The target is the type II CRISPR-associated endonuclease Cas1 from Malacoplasma iowae.

Target sequence: MFESQLNWNHKFKSNLWTNIIKQKIYNQFYFVKNILKNELRSNIILEFMNQVQEYDITNREGHASKVYWNTLFGLDFTRDQNNYINSLLNYGYTILNGYISRSIIKKGLDPRISLFHKSYHNHFALSSDLIEPFRIIVDIEVYKIWKTNENNLMKHKENILNLFNKKIMINNKLQYVNNAIDIFIDSVVNQGNFPIFDFFYEL

Starting nanobody, numbered sequentially along the chain: DVQLVESGGGVVQPGGSLRLSCVASGYTISVSDLGWYRQAPGKEREKVAHINPIGVPEYADSAKGRFTISRDESKNTVYLQMNSLRPEDTAAYYCRAIDKADKLDYWGQGTLVTVSS

Predicted structure:
């Protein structure tokens, strides 16, 4: 399995990365359009998704994320700030990365060998690539928490942990998040088809 | 005001090829789940191919390796390239667009494909 990972076909890696980026941007678009009801900002995000090129050389992902975060949390919000929103996002992403990394290792892949990220210092480079479709699960919950305007860290961490006991739709079947992760990692291991995700089925 | 219009059907010999087109009007396909379905005489309508909003395709077993679904957002059009056609592919072919968030489900009028020698 490890030797197989070193010899992955270039076209497979390129297509996988393109699909990961498009799925991430589509999730952001869907949330802004259908949950936040912001047609103008969602159309901007959709245009960025449609402009994604091989290896995202024009950085449509970065441009889409800027519009997305500003729409969710305001024009002054950035991911590098030390605040309550970012602490909850980081908490949720850390848990999610744990599930992704365990699945990668369980299936015989090396989490340090990435698809696209150039990171000989990142012990989790592959999980950083593969986490991207799933980030939306955390984003939705943190947004809901932010709208309550209350500061109860232990309660809110518990809410985020509970997300991983909920289901999402993958390949037209409801699956617990951890099983959906395993299905996705299996598709990568087998160089198979990108799964059909629906993170919004139960919303 | 939403219409899906199929074209490209016709009569072709076994082993031949056809390309079906479905042009949408009053609706933007880039945000939809899009599909091709077919119905042979006396049979139930069945899914042939599907493509999701990010461009991930899915095929029925009968279509795998022979048919290719694609879309062109600039022309608001979805395609079905059908190669290595067989007599059992004879059917009316229908385009479908689904938006689950808005509970929208649109069908085209169909285009007839006949595979016969």
């Amino acid at each position: 399995m490890f030797e197989s990972q070193l010899n992955w076909n270039h076209k497979f890696k390129s297509n996988l990365w393109t699909n990961i980026i498009k799925q991430k941007i589509y999730n952001q678009f869907y949330f802004v359009k259908n949950i936040l009801k912001n047609e103008l900002r969602s159309n901007i995000i959709l245009e960025f998704m449609n402009q994604v090129q091989e290896y995202d050389i024009t950085n449509r992902e970065g441009h889409a994320s800027k519009v997305y975060w500003n729409t969710l949390f305001g024009l002054d919000f950035t991911r590098d700030q030390n605040n309550y929103i970012n602490s909850l996002l980081n908490y949720g992403y850390t848990i999610l990365n744990g599930y992704i990394s365990r699945s990668i290792i369980k299936k015989g892949l090396d989490p340090r060998i990435s698809l696209f990220h150039k990171s000989y210092h990142n012990h989790f480079a592959l999980s950083s690539d593969l986490i991207e479709p799933f980030r939306i699960i955390v984003d939705i919950e943190v947004y809901k928490i932010w709208k309550t305007n209350e500061n109860n860290l232990m309660k809110h961490k518990e809410n985020i942990l509970n997300l991983f006991n909920k289901k999402i739709m993958i390949n037209n079947k409801l699956q617990y998040v951890n099983n959906a992760i395993d299905i996705f990692i299996d598709s990568v291991v087998n160089q198979g088809n990108f799964p059909i995700f629906d993170f919004f089925y139960e919303l | 005001d939403v219409q899906l219009v199929e074209s490209g059907g016709g009569v072709v010999q076994p082993g031949g090829s056809l390309r079906l087109s479905c042009v949408a009007s009053g609706y933007t396909i880039s945000v939809s789940d899009l599909g091709w379905y077919r119905q042979a005489p006396g049979k139930e309508r069945e899914k042939v191919a599907h493509i999701n909003p990010i461009g991930v395709p899915e095929y029925a077993d009968s279509a795998k390796g022979r048919f290719t679904i694609s879309r062109d957002e600039s022309k608001n059009t979805v395609y079905l390239q059908m190669n290595s056609l067989r007599p059992e592919d004879t059917a009316a072919y229908y385009c479908r667009a689904i938006d689950k968030a808005d509970k929208l489900d649109y069908w085209g009028q169909g285009t007839l494909v006949t595979v016969s020698s």

All structures here are computed, and every verdict on binding is a prediction drawn from a modeled interface, not a measurement.

Q: Does A to P at position 101, in the binder's CDR3, bring about stronger predicted binding than that of the starting design?

A: No, predicted binding is about the same. A101 rests against the target's helical residues Y30 and N34, while proline keeps Y30 and exchanges N34 for K33. The trade appears to be even, and the starting design is kept.

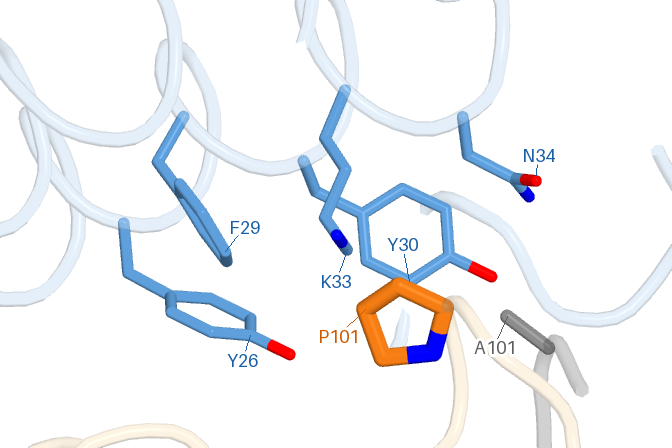
A to P at position 101 near target Y30, K33 and N34, with the old side chain gray, the new one orange and target residues blue. Here and below, any dashes link polar atoms that lie close in one sampled model; the text counts only contacts that most of the models share.

Q: Would you expect S to I at position 30, V to G at position 31 and E to Q at position 58, together, to loosen the binder's hold?

A: No, the predicted hold tightens, and this mutant becomes the best design so far. In CDR1, S30 only grazes target L46 and N50, whereas the larger, nonpolar isoleucine packs against both. Glycine gives up valine's packing on target F29 and L46, just brushing Y26 and L46. In CDR2, position 58 loses its charge but stays on target I196. Elsewhere, binder N52 gains contact with target I196 and binder A101 with K33, while binder D102 comes near the like-charged target E39. No single mutation can be given the credit.

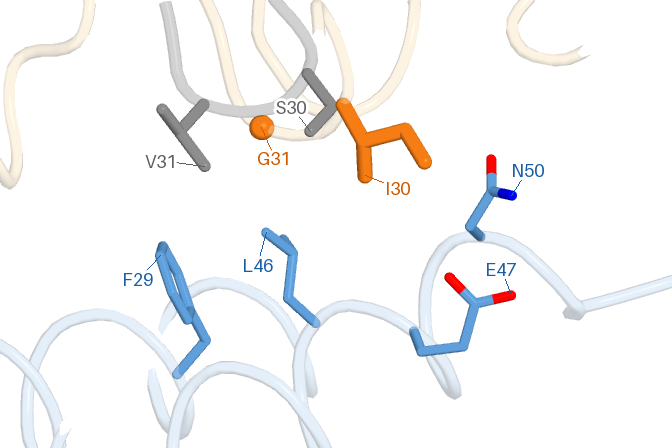
S to I at position 30 and V to G at position 31, with target F29, L46, E47 and N50.

Q: In your view, does P to F at position 53 make the binder stick better?

A: No, predicted binding is far worse, and proline stays. P53 in CDR2 lies against target Y26. Phenylalanine could in principle stack on a tyrosine, but the mutant yields no reliable complex. The site may lack room, or the loop may need proline's rigidity.

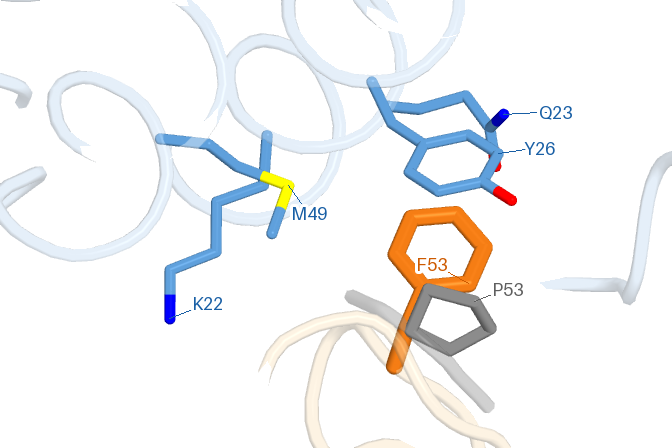
P to F at position 53, with target K22, Q23, Y26 and M49.

Q: Does G to D at position 31 give stronger predicted binding than the best design so far?

A: No, it weakens greatly, so glycine remains. Where glycine hardly touches the target, aspartate meets F29 and L46 and forms a salt bridge with K33. However, binder D102 loses its own bridge to that lysine and moves away from target E39, and binder A101 shifts from K33 to N34. The new bridge seems merely to replace an old one, while placing a charge against nonpolar residues.

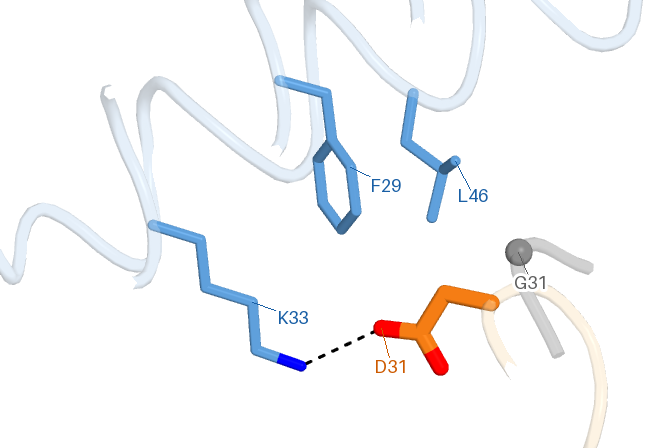
G to D at position 31, with target F29, K33 and L46.

Q: Would you expect K to L at position 100 to loosen the hold?

A: Yes, it loosens sharply in the prediction, and lysine is retained. K100 in CDR3 makes only glancing contact with target Y30, N34 and D198, yet with leucine the binder cannot be placed with confidence. Those light contacts do not explain so large a loss, though lysine's positive charge plausibly suits the acidic D198.

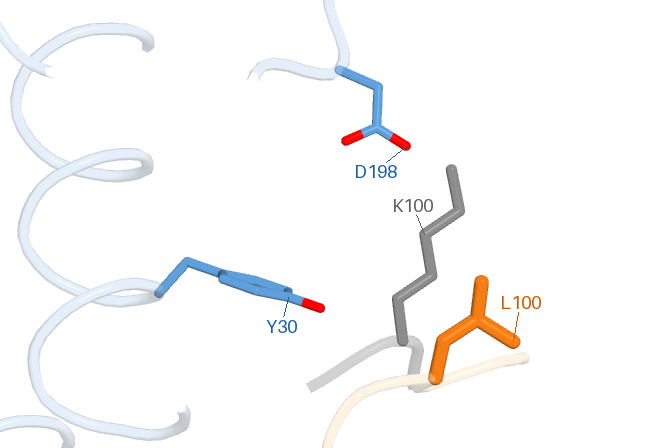
K to L at position 100, laid onto the earlier design's pose, with target Y30 and D198.

Q: Does N to Y at position 52 help the binder stick to the target?

A: No, predicted binding is worse, and the mutation is dropped. Both side chains at this CDR2 position lie against I196 in a target loop, so the aromatic ring finds no new partner. The contacts leave the decline unexplained.

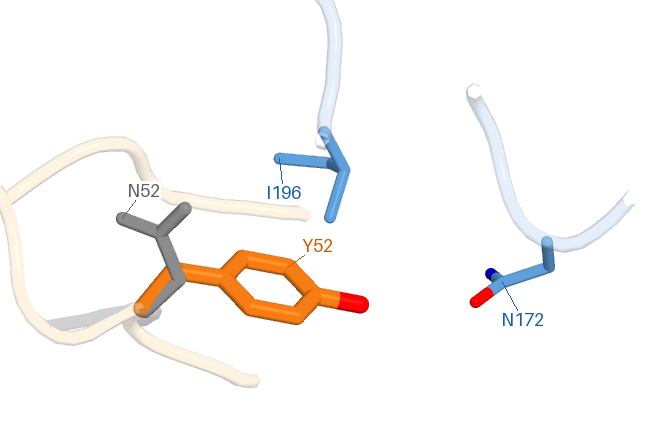
N to Y at position 52, with target N172 and I196.

Q: Does D to Y at position 102 bring about stronger binding in the model?

A: No, modeled binding weakens, and aspartate is kept. D102 in CDR3 forms a salt bridge with target K33 but also sits near the negative E39. Tyrosine removes that repulsion, still touches K33 and hydrogen-bonds to target N43. It cannot form the bridge, however, and binder A101 also loses K33. These losses apparently outweigh the gains.

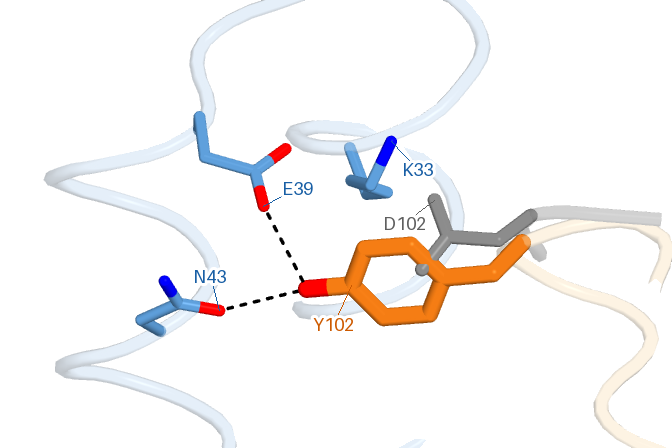
D to Y at position 102, with target K33, E39 and N43.

Q: Would you expect I to L at position 30 to loosen the binder's grip?

A: No, the predicted grip tightens, making this mutant the best design so far. Both residues pack against target L46 and N50, so the partners alone do not explain the gain. Leucine branches one carbon farther from the backbone, which may let it settle more comfortably on this helix.

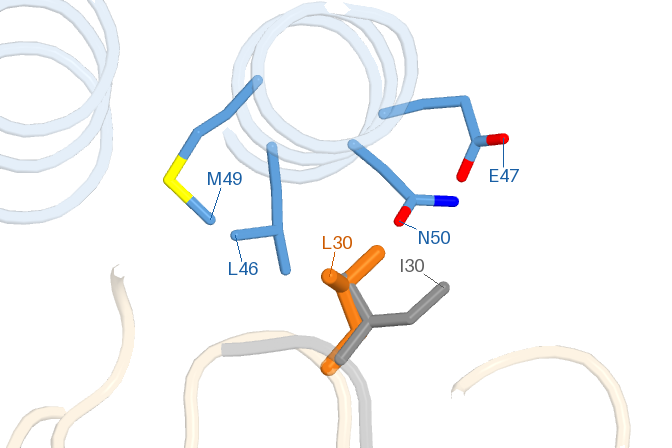
I to L at position 30, with target L46, E47, M49 and N50.

Q: Do you think I to Y at position 54 makes the binder stick better?

A: No, predicted binding is much worse, and isoleucine stays. I54 in CDR2 nestles among K22, Q23 and Y26 on a target helix and F194 on a target loop. Tyrosine gives no trustworthy binding arrangement, suggesting that this space is too snug for its ring.

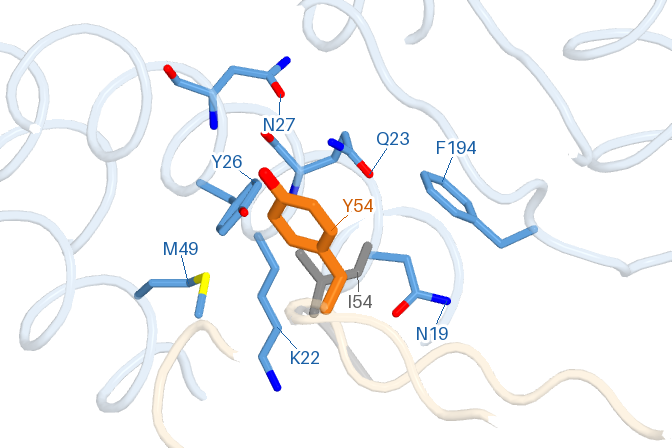
I to Y at position 54, laid onto the earlier design's pose, with target K22, Q23, Y26 and F194.

Q: Does I to W at position 54 give stronger predicted binding than the best design so far?

A: No, it falls steeply, and this mutant is set aside too. Tryptophan offers more nonpolar surface, but the model finds no dependable replacement for isoleucine's fit against target K22, Q23, Y26 and F194. Both aromatic results point to shape mattering more than surface area.

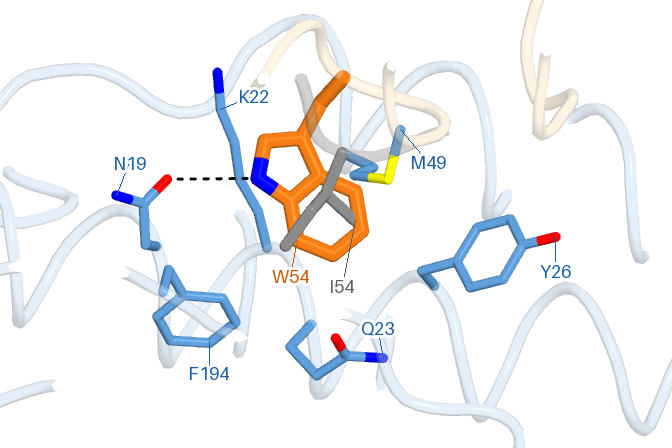
I to W at position 54, with target K22, Q23, Y26 and F194.

Q: Would you expect L to V at position 30, P to I at position 53 and Q to N at position 58, together, to loosen the hold?

A: Yes, the predicted hold is far looser, and none is carried forward. Beforehand, binder L30 covers target L46 and N50, P53 rests on Y26, and Q58 touches I196 and hydrogen-bonds to N172. The mutant has no credible docked structure. Valine and asparagine shorten the binder's reach and isoleucine removes proline's constraint, but their effects cannot be separated.

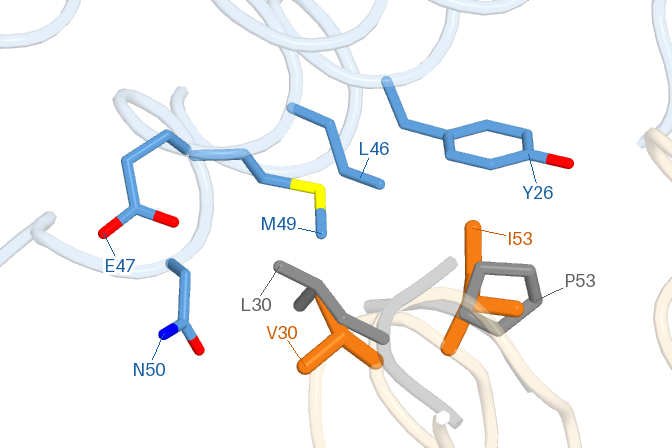
L to V at position 30 and P to I at position 53, with target Y26, L46 and N50.

Q: With L30, G31 and Q58 in the binder, does A to P at position 101 make it stick better?

A: Yes, predicted binding improves, and this mutant is now the best design so far. Alanine packs against target Y30 and K33, with a backbone hydrogen bond to N34. Proline keeps all of this and also reaches target F29. The same mutation was neutral in the starting design, where binder V31 lay against F29. Glycine may have freed that surface for proline, although the backgrounds also differ at positions 30 and 58.

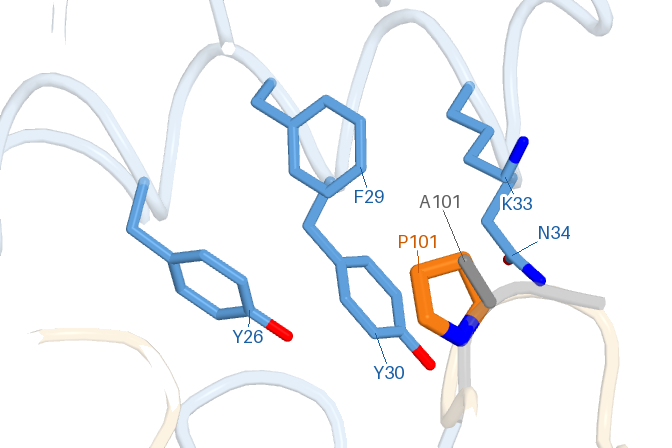
A to P at position 101, with target F29, Y30, K33 and N34.

Q: Does L to M at position 30 bring about stronger predicted binding?

A: No, it roughly matches the best design so far, which keeps its leucine. Methionine preserves the packing on target L46 and N50 and extends to E47. The site seems to accept a longer, flexible nonpolar chain without rewarding the extra reach.

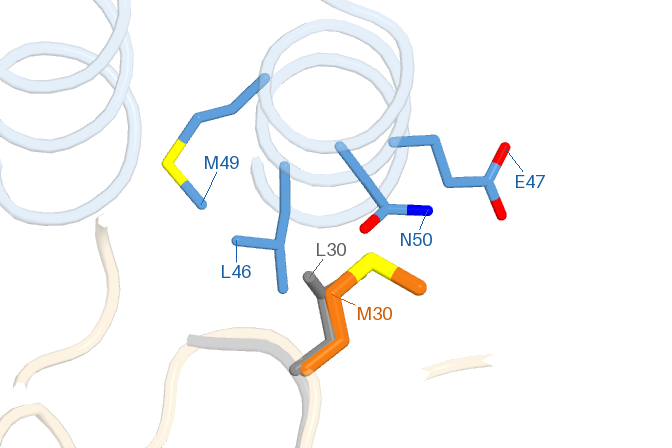
L to M at position 30, with target L46, E47, M49 and N50.

Q: Would you expect G to T at position 31 to loosen the hold?

A: Yes, the modeled hold loosens greatly, so glycine is kept. Threonine turns glycine's faint touch into packing on target F29 and L46, but binder I54 loses a contact it had gained with target N19. Since threonine is uncharged, charge cannot explain both this result and aspartate's. A side chain here may nudge the binder out of position, or the loop may need glycine's backbone freedom.

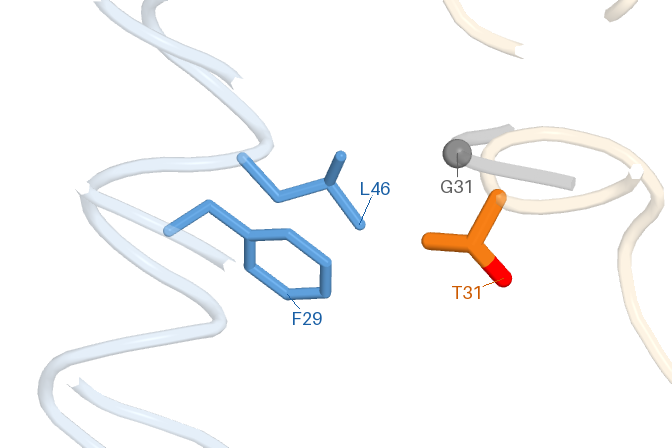
G to T at position 31, with target F29 and L46.

Q: Taken together, do L to F at position 30, I to V at position 54 and P to R at position 101 make the binder stick better?

A: No, predicted binding is far worse, and all are discarded. No reliable complex emerges to compare with binder L30 on target L46 and N50, I54 in its niche by Y26, and P101 on F29, Y30 and K33. Phenylalanine adds bulk, valine may underfill the niche, and arginine brings positive charge toward K33. Any of these could contribute.

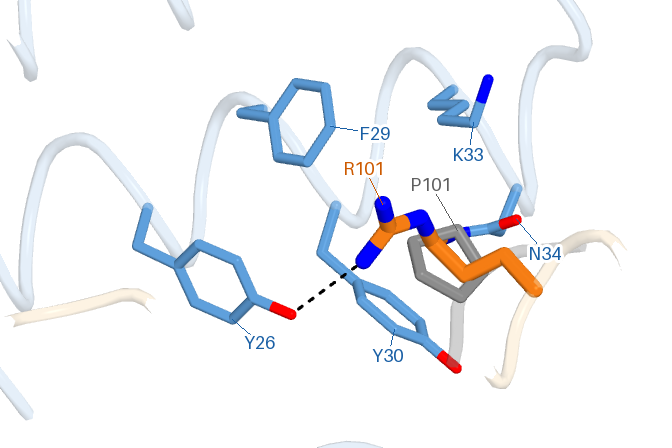
P to R at position 101, with target F29, Y30, K33 and N34.

Q: Do I to Y at position 54, V to I at position 56 and P to E at position 101 jointly give stronger predicted binding?

A: No, it weakens drastically, and the best design so far is unchanged. The model cannot settle on a placement. Tyrosine at 54 had that effect alone, so it may be enough here. That leaves open whether isoleucine could replace binder V56 against target F194 and I196, or whether glutamate could serve where proline meets F29, Y30 and K33.

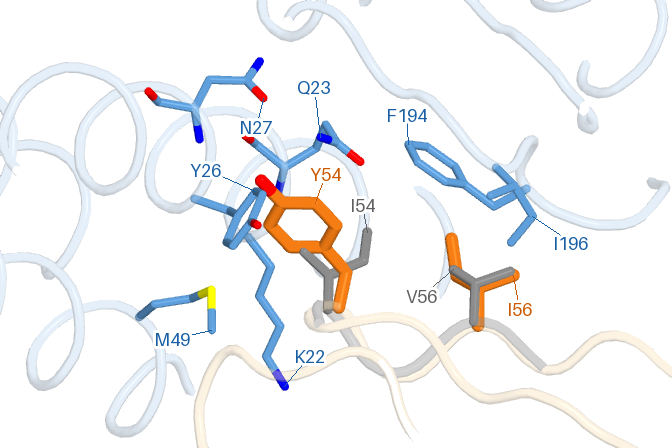
I to Y at position 54 and V to I at position 56, laid onto the earlier design's pose, with target Y26, F194 and I196.

Q: Would you expect P to H at position 101 to loosen the hold?

A: Yes, the predicted hold is much looser, and proline stays. Histidine touches and hydrogen-bonds to target N34 but gives up proline's packing on F29, Y30 and K33. Binder D102 also draws away from target E39 and loses its bridge to K33, and binder I54 loses N19. The larger, polar ring appears to unsettle contacts well beyond its own site.

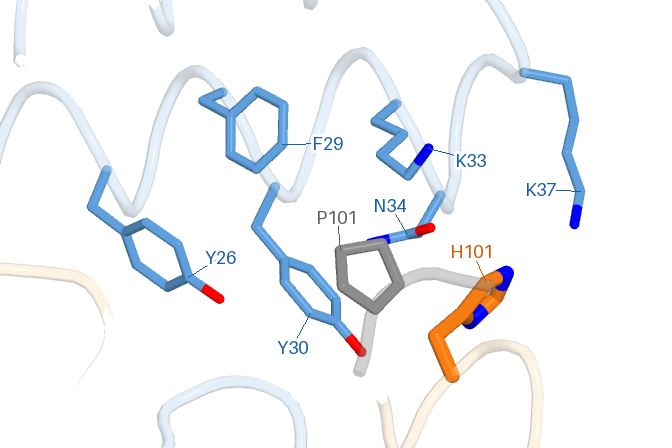
P to H at position 101, with target F29, Y30, K33 and N34.

The best design overall carries S to L at position 30, V to G at position 31, E to Q at position 58 and A to P at position 101. It is predicted to bind far better than the start, with a confidently modeled interface.

Final sequence: DVQLVESGGGVVQPGGSLRLSCVASGYTILGSDLGWYRQAPGKEREKVAHINPIGVPQYADSAKGRFTISRDESKNTVYLQMNSLRPEDTAAYYCRAIDKPDKLDYWGQGTLVTVSS

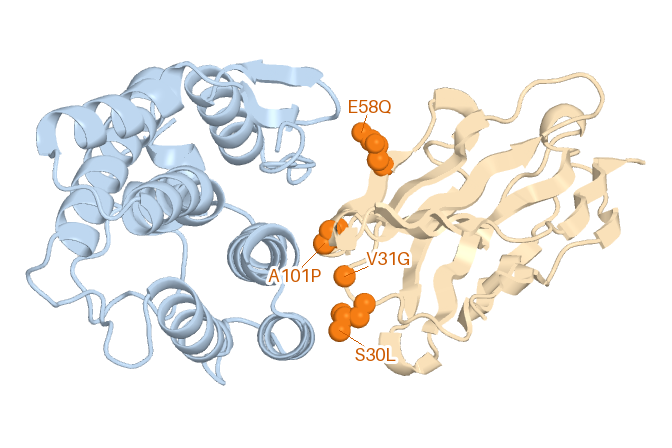
The whole final complex, with the target pale blue, the binder pale orange and the side chains that differ from the start as orange spheres.

Against this target, the predictions favor closely fitted nonpolar side chains on the helical surface. In CDR1, that means leucine or methionine at position 30 against target L46 and N50, with glycine beside it. In CDR2, P53 rests on target Y26, and I54 fits among N19, K22, Q23, Y26 and F194. In CDR3, P101 covers target F29, Y30 and K33 and hydrogen-bonds through its backbone to N34, a benefit seen only after the other mutations are in place.

Around these, the favored design has salt bridges from binder K100 to target D198 and from binder D102 to target K33, the latter despite nearby E39. On the target's loops, binder N52 meets I196, V56 meets F194 and I196, and Q58 hydrogen-bonds to N172, though neither V56 nor Q58 was tested alone.

The predictions argue against aromatic residues at binder positions 52 to 54, aspartate or threonine at 31, histidine at 101, and removing the charge at 100 or 102. A new contact is a poor bargain here when it costs the binder those it already has.